Side-chain swaps in an antibody Fv against a BrnT family toxin

The surface this antibody covers on its target, a BrnT family toxin from Alphaproteobacteria, centres on a helix with exposed isoleucine, threonine and leucine side chains. Around it lie the target's N-terminus, a strand and loop presenting proline, arginine and histidine, and part of a helix near the C-terminus.

Target sequence: MEFEWDENKRLANIAKHGIDFRIAITVFLAPAALRRSDRNEERWITIGPVRHRLVAVVWTPRGEAKRIISARPARPDEREDYARHVGGHPVG

Starting Fv: VH: QVQLVQSGAEVKKPGASVKVSCKASGYTSPFSGIHWVRQAPGQGLEWMGRIYSNLRYIKYAPRLQDRVTMTRDTSTSTVYMELSSLRSEDTAVYYCARDEVPLSGMEYWGQGTTVTVSS VL: DVVMTQSPLSLPVTLGQPASISCKSSQSRFKEVLELLLNWFQQRPGQSPRRLIYEGSNRASGVPDRFSGSGSGTDFTLKISRVEAEDVGVYYCMQAFLQPLTFGQGTRLEIK

Folding the sequences together gives this model.
Amino acid sequence: MEFEWDENKRLANIAKHGIDFRIAITVFLAPAALRRSDRNEERWITIGPVRHRLVAVVWTPRGEAKRIISARPARPDEREDYARHVGGHPVG
Amino acid sequence: QVQLVQSGAEVKKPGASVKVSCKASGYTSPFSGIHWVRQAPGQGLEWMGRIYSNLRYIKYAPRLQDRVTMTRDTSTSTVYMELSSLRSEDTAVYYCARDEVPLSGMEYWGQGTTVTVSS
Amino acid sequence: DVVMTQSPLSLPVTLGQPASISCKSSQSRFKEVLELLLNWFQQRPGQSPRRLIYEGSNRASGVPDRFSGSGSGTDFTLKISRVEAEDVGVYYCMQAFLQPLTFGQGTRLEIK
Repeated sequence: MEFEWDENKRLANIAKHGIDFRIAITVFLAPAALRRSDRNEERWITIGPVRHRLVAVVWTPRGEAKRIISARPARPDEREDYARHVGGHPVG
Repeated sequence: QVQLVQSGAEVKKPGASVKVSCKASGYTSPFSGIHWVRQAPGQGLEWMGRIYSNLRYIKYAPRLQDRVTMTRDTSTSTVYMELSSLRSEDTAVYYCARDEVPLSGMEYWGQGTTVTVSS
Repeated sequence: DVVMTQSPLSLPVTLGQPASISCKSSQSRFKEVLELLLNWFQQRPGQSPRRLIYEGSNRASGVPDRFSGSGSGTDFTLKISRVEAEDVGVYYCMQAFLQPLTFGQGTRLEIK
């Protein structure tokens, strides 16, 4: 698996959400829900656990790599998507 | 405090199956995973697979996927590992180990269950 | 599969002296993730493994401060600053990044 991102966006995301893209990519190593969210380009939201909370990671494919756009706490509807897709109990 | 208590030692003949239980007490996260790891006499540790406590996802090690089945009983906080078509090479101590959240690195371990496969 | 290679495999140490155990990963990419998902375990004679170090360098609860983990990229080290008799056992590194999860071969620490 390959990942890339804009470094300034990584730093801004830490400041805004307390989530580093370098750790957010672990969302792809565990069960997750997937939502399409593109407008003019193919864009996805992966919802899954990062450490101890549910995180929504927004990304776009770039060849074999995933370009990370943002990582933030999952919204209530995204938490429901997660629970539905993976069959588990909702997380707090 | 989290404790993982496993079922007792088993002696089996080649070709039989064994089912080992692992009961968790204490707090369990919705993302808690139970790993199974075995250790043959004098050997290192081999990961067998993982089942989540509340998720329907299971992953087996490719070498064992045709013979291992992991199940759970959420009402008793117990997970099970069943290994079929036993061979003498399956003689080992079988451990369960728990992640608090995915990828947290097997924070708690059961006491181990000795399985002996002998002709 | 990711291969974790430990050295030395046998480590005789004099009481009170330092000990160092190396662990190298065959996975050369995503080094920041590997650093965060690298763990060390101790298995004393006749006991279950117990986690010593998680996320590369954090000591697990109840682990003495004479144990420390470090490393970057693919190379990781467990150090014991002053070996005590209770430290006898086998030490394993483990990567939790890619499945199947894999352990190093183990390093047997013994008192000379």

All structures and effects on binding described here are computed, not measured. Each trial is made on the best design so far, called the reference, and compared with it. Residues are numbered sequentially along each chain, without an antibody numbering scheme.

1. Heavy-chain Tyr52→Lys replaces a CDR-H2 ring that rests against target Pro31. The variant ranks lower, so the starting design remains the reference. No reliable pose emerges, but aromatic rings stack well on proline, and a flexible, charged lysine probably cannot supply the same flat surface.

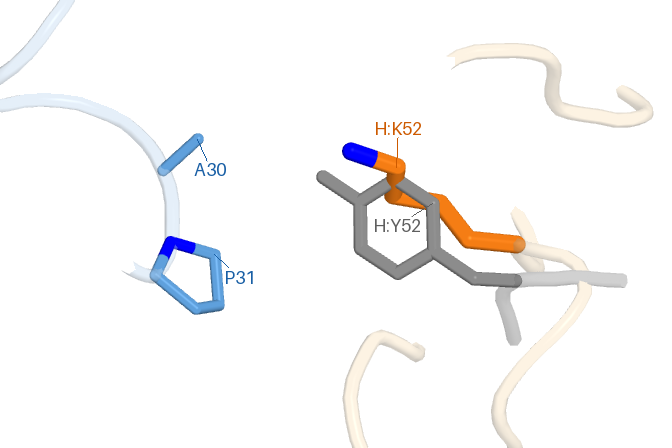
Heavy-chain Tyr52→Lys beside target Ala30 and Pro31, with the old side chain gray, the new one orange and target residues blue. Throughout, dashed lines are the polar contacts of just the one model drawn; the text counts only contacts that most of the models share.

2. Heavy-chain Arg56→Gly/light-chain Ala96→Gln changes both chains. The arginine grazes target residues Arg84 through Gly87, while the alanine has no consistent target contact. The pair comes out behind in the prediction and is dropped. Its placement is uncertain. Glycine might loosen CDR-H2, or glutamine might crowd CDR-L3, but the two effects cannot be separated.

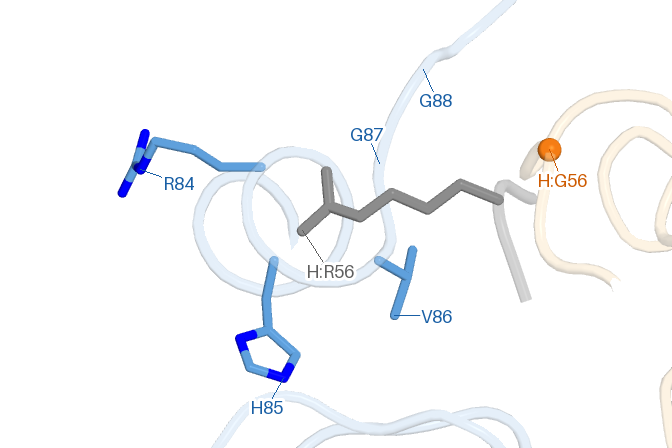
Heavy-chain Arg56→Gly with the target stretch from Arg84 to Gly88.

3. Heavy-chain Pro102→Met alters a CDR-H3 residue lying against target Ala30 and Pro49. The ranking is essentially unchanged, and proline stays. Methionine reaches the same two residues, which suggests that either nonpolar side chain can serve and that the longer one adds little.

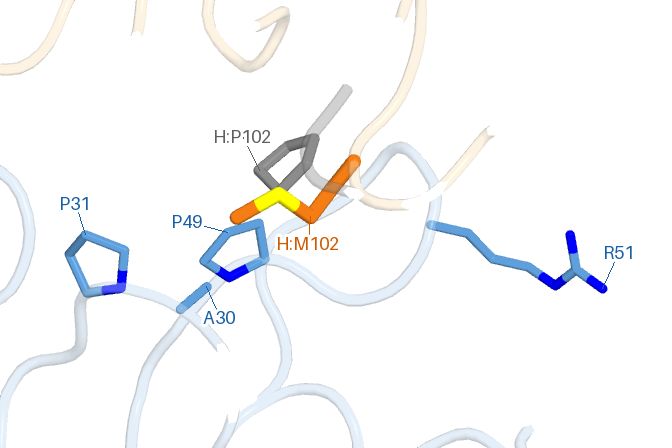
Heavy-chain Pro102→Met among target Ala30, Pro31, Pro49 and Arg51.

4. Heavy-chain Val101→Asp/light-chain Phe30→Met involves two parts of the site. The valine contacts target Arg51 and His52, and the phenylalanine covers target Met1, Glu2 and Phe3. The result is a predicted gain, and both swaps enter the reference. The aspartate only brushes His52, while the methionine settles against Phe3. CDR-H3 also shifts: heavy-chain Pro102 trades target Ala30 and Pro49 for Leu29, and heavy-chain Leu103 trades target Leu29 for Ile23 and Arg51. An acid may suit the neighbourhood of Arg51, or the repacking may help, but neither swap can be credited alone.

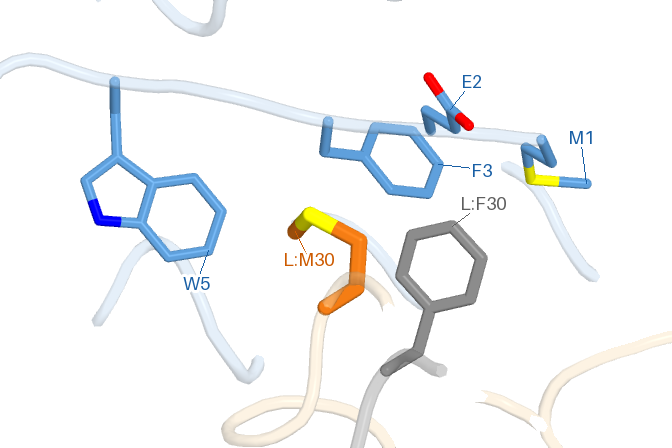
Light-chain Phe30→Met with target Met1, Glu2, Phe3 and Trp5.

5. Heavy-chain Leu103→Lys changes the CDR-H3 residue now nestled against target Ile23, Thr26 and Arg51. It ranks far lower, and leucine is kept. The model cannot place the variant with confidence. Lysine would bring a positive charge onto a largely nonpolar patch beside an arginine, so both desolvation and repulsion are plausible costs.

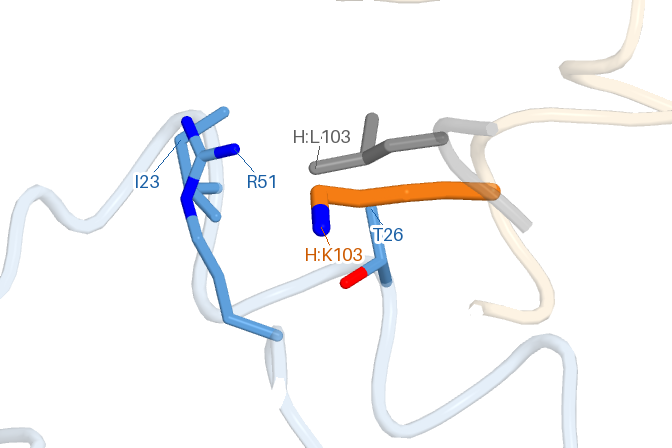
Heavy-chain Leu103→Lys with target Ile23, Thr26 and Arg51.

6. Heavy-chain Tyr52→Arg again replaces the ring on target Pro31. The predicted loss is large, and the tyrosine remains. There is no dependable pose to inspect, but arginine and lysine both fall behind here, suggesting that this spot prefers an uncharged ring to a long cation.

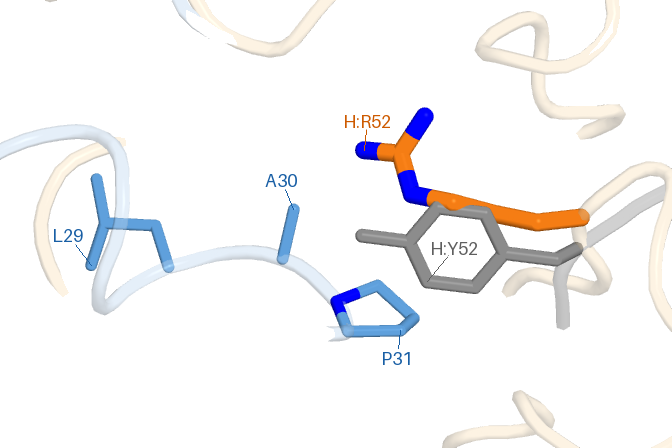
Heavy-chain Tyr52→Arg near target Leu29, Ala30 and Pro31.

7. Light-chain Arg29→Phe exchanges a CDR-L1 residue that lies against target Glu2 and forms a salt bridge with it. The variant comes out about level and is not adopted. Phenylalanine finds no lasting contact. Elsewhere, heavy-chain Arg56 picks up target Gly87, and heavy-chain Pro102 loses target Leu29. The salt bridge seems to contribute little, as is common for ion pairs exposed to water.

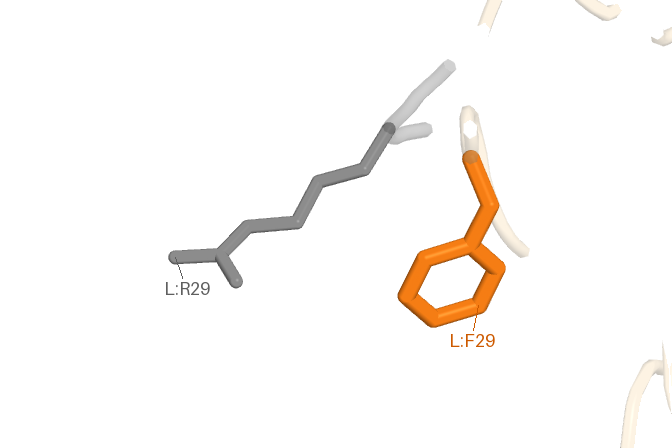
Light-chain Arg29→Phe, with the old binder laid onto the new pose and no target residue close enough to draw.

8. Light-chain Phe97→Arg acts on a CDR-L3 ring in marginal contact with target Met1 and Leu29. The prediction hardly moves, so the reference stands. Arginine hydrogen-bonds to the backbone of target Met1 and leans on Phe3, while heavy-chain Arg56 gains contact with target His89. The new bond may only repay the cost of taking a charged group out of water.

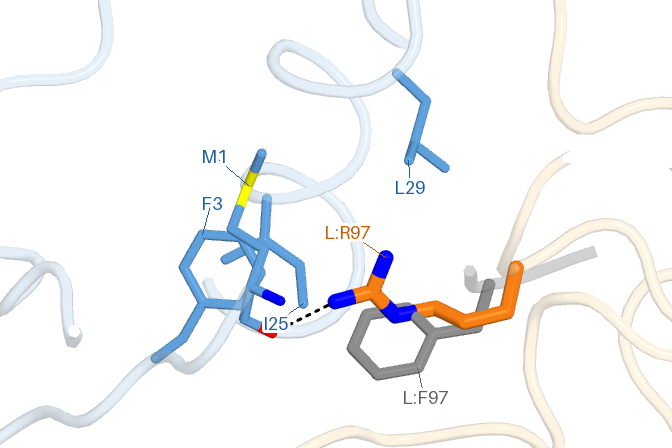
Light-chain Phe97→Arg with target Met1, Phe3, Ile25 and Leu29.

9. Heavy-chain Phe31→Asn replaces a CDR-H1 ring seated among target Pro49, His52, Leu54 and Tyr82. The two designs rank about equally, and phenylalanine is retained. Asparagine forms a hydrogen bond to Tyr82, and light-chain Phe97 closes on target Leu29. These contacts may offset the lost packing, so even a well-surrounded ring can be replaceable.

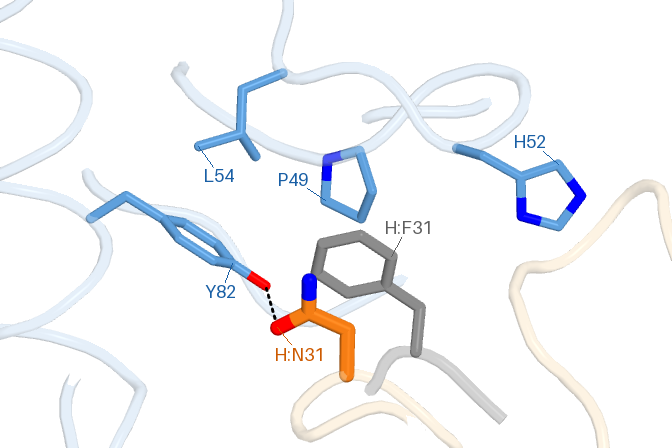
Heavy-chain Phe31→Asn among target Pro49, His52, Leu54 and Tyr82.

10. Light-chain Glu55→Asp shortens the CDR-L2 acid that forms a salt bridge with target Arg51. This ranks lower and is set aside. The bound arrangement is unresolved, but since the charge is unchanged, the likely issue is geometry: with one methylene fewer, aspartate may not reach the arginine.

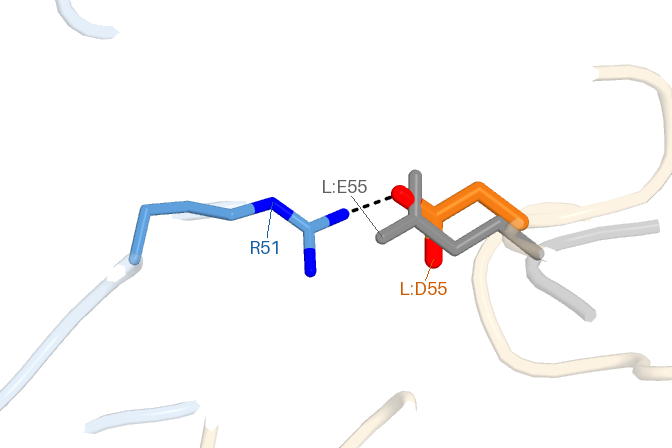
Light-chain Glu55→Asp with target Arg51.

11. Heavy-chain Leu103→Tyr puts an aromatic ring where leucine meets target Ile23, Thr26 and Arg51. A predicted loss follows, leaving the reference as it is. No trustworthy pose is available. Tyrosine may be too long and rigid for this space, which would mean that shape matters here as well as charge.

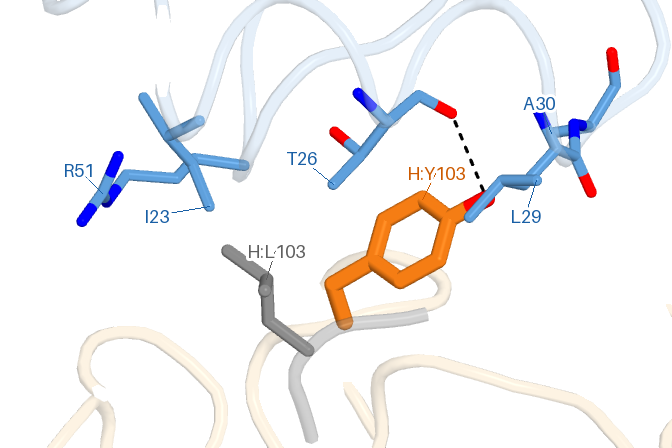
Heavy-chain Leu103→Tyr with target Ile23, Thr26, Leu29, Ala30 and Arg51.

12. Light-chain Leu36→Asp changes a CDR-L1 residue lying along target Arg22. It comes out far behind in the prediction and is discarded. Although an acid could in principle pair with that arginine, the model finds no convincing complex. Leucine probably uses the hydrocarbon stem of Arg22 as a packing surface, which a short carboxylate would cover poorly.

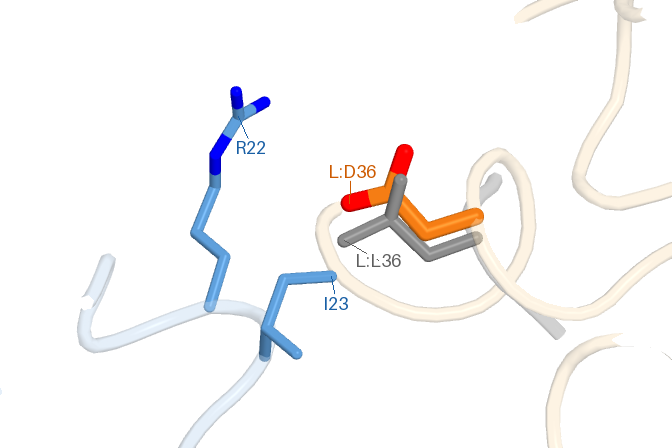
Light-chain Leu36→Asp beside target Arg22 and Ile23.

13. Heavy-chain Phe31→Met/Leu103→Asn replaces both the ring against target Pro49, His52, Leu54 and Tyr82 and the leucine against target Ile23, Thr26 and Arg51. The pair ranks far lower, and neither swap is carried forward. The new contacts cannot be read reliably. Asparagine is the likelier cause, since other replacements of that leucine lose ground while the phenylalanine tolerates one, but this trial does not isolate it.

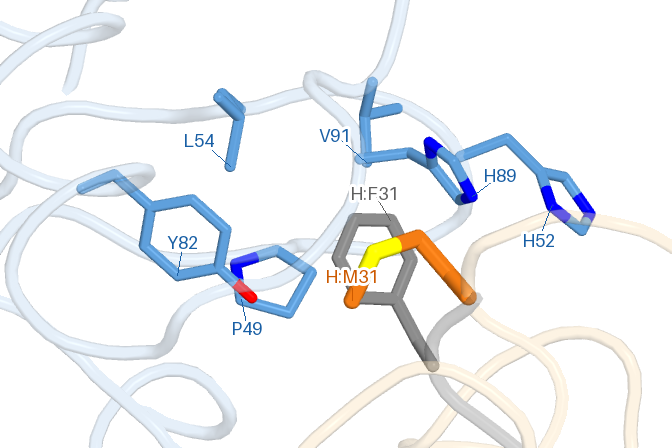
Heavy-chain Phe31→Met with target residues including Pro49, His52, Leu54 and Tyr82.

14. Light-chain Glu55→Trp substitutes an indole for the acid paired with target Arg51. The outcome is a predicted loss, so glutamate stays. The pose is again uncertain. Tryptophan can stack on arginine, but this result and the aspartate one together suggest that the position needs both negative charge and sufficient reach.

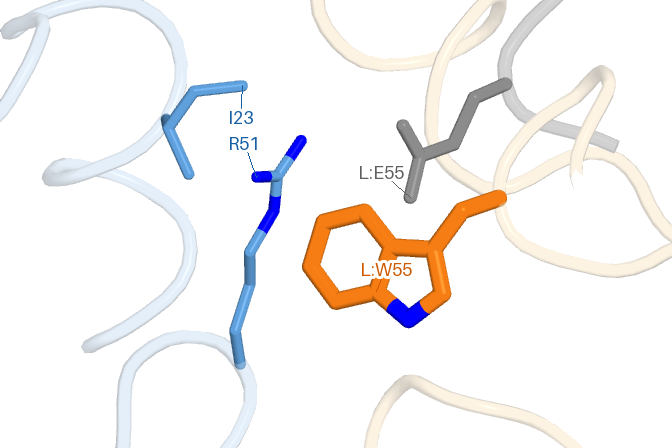
Light-chain Glu55→Trp near target Ile23 and Arg51.

15. Light-chain Glu35→Val alters a CDR-L1 residue with no persistent target contact. The variant ranks far higher and becomes the reference. Valine makes no steady contact either, so its own contacts do not explain the result. Nearby, however, light-chain Val33 gains target Arg22, and light-chain Leu37 gains target Leu29. Removing the charge or adding a β-branched side chain may favor a loop shape that presents these neighbours to the helix.

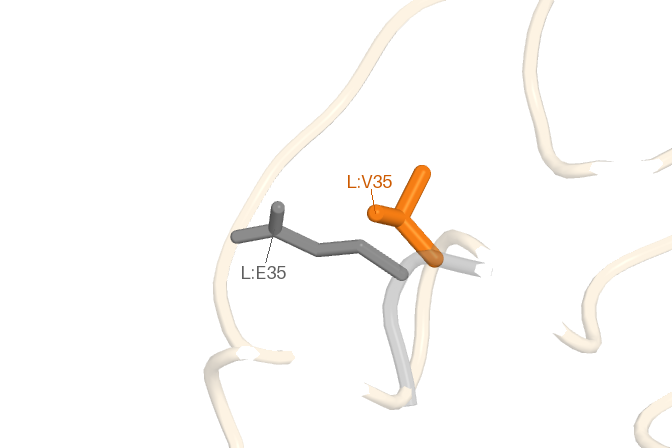
Light-chain Glu35→Val, with no target residue near enough to be shown.

16. Light-chain Leu36→Phe enlarges a side chain that now touches target Arg22 and Ile23. It comes out ahead in the prediction and is kept. Phenylalanine contacts the same two residues, and its broad ring probably covers the arginine stem and the isoleucine more fully. A preference for nonpolar packing also fits the large loss with aspartate here.

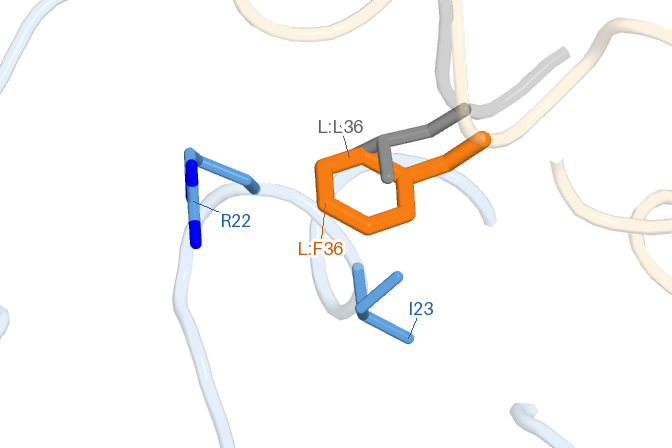
Light-chain Leu36→Phe against target Arg22 and Ile23.

The best design overall carries heavy-chain Val101→Asp and light-chain Phe30→Met/Glu35→Val/Leu36→Phe. It ranks far higher than the start, and its interface is modelled with confidence.

Final Fv: VH: QVQLVQSGAEVKKPGASVKVSCKASGYTSPFSGIHWVRQAPGQGLEWMGRIYSNLRYIKYAPRLQDRVTMTRDTSTSTVYMELSSLRSEDTAVYYCARDEDPLSGMEYWGQGTTVTVSS VL: DVVMTQSPLSLPVTLGQPASISCKSSQSRMKEVLVFLLNWFQQRPGQSPRRLIYEGSNRASGVPDRFSGSGSGTDFTLKISRVEAEDVGVYYCMQAFLQPLTFGQGTRLEIK

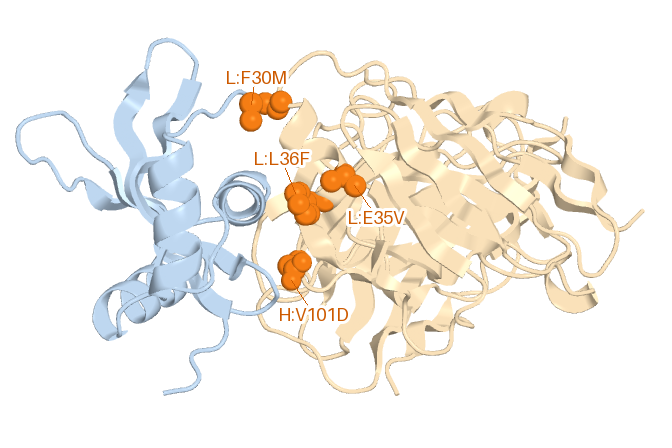
The whole final complex, with the target pale blue, the binder pale orange and the side chains that differ from the start as orange spheres.

Against this target, the predictions chiefly favor nonpolar cover over the helix from Arg22 to Leu29. Heavy-chain position 103 does best with leucine, on target Ile23 and Thr26, and light-chain position 36 with phenylalanine, on target Arg22 and Ile23. Light-chain Val33 and Leu37 extend that cover, apparently helped by valine in place of glutamate at light-chain position 35.

Around the helix, they favor tyrosine at heavy-chain position 52 against target Pro31, and glutamate at light-chain position 55 for the salt bridge to target Arg51. Heavy-chain Asp101 and light-chain Met30 are supported only as a pair. In the final model, the aspartate hydrogen-bonds to the backbone of target His52, and the methionine lies against target Glu2, Phe3 and Trp5. Heavy-chain positions 31 and 102 and light-chain positions 29 and 97 look more permissive, each accepting a quite different side chain with little predicted change.

The swaps to avoid, by these predictions, are a positive charge at heavy-chain position 52 or 103, a bulky ring at heavy-chain position 103, an acid at light-chain position 36, and a shorter acid or large aromatic at light-chain position 55.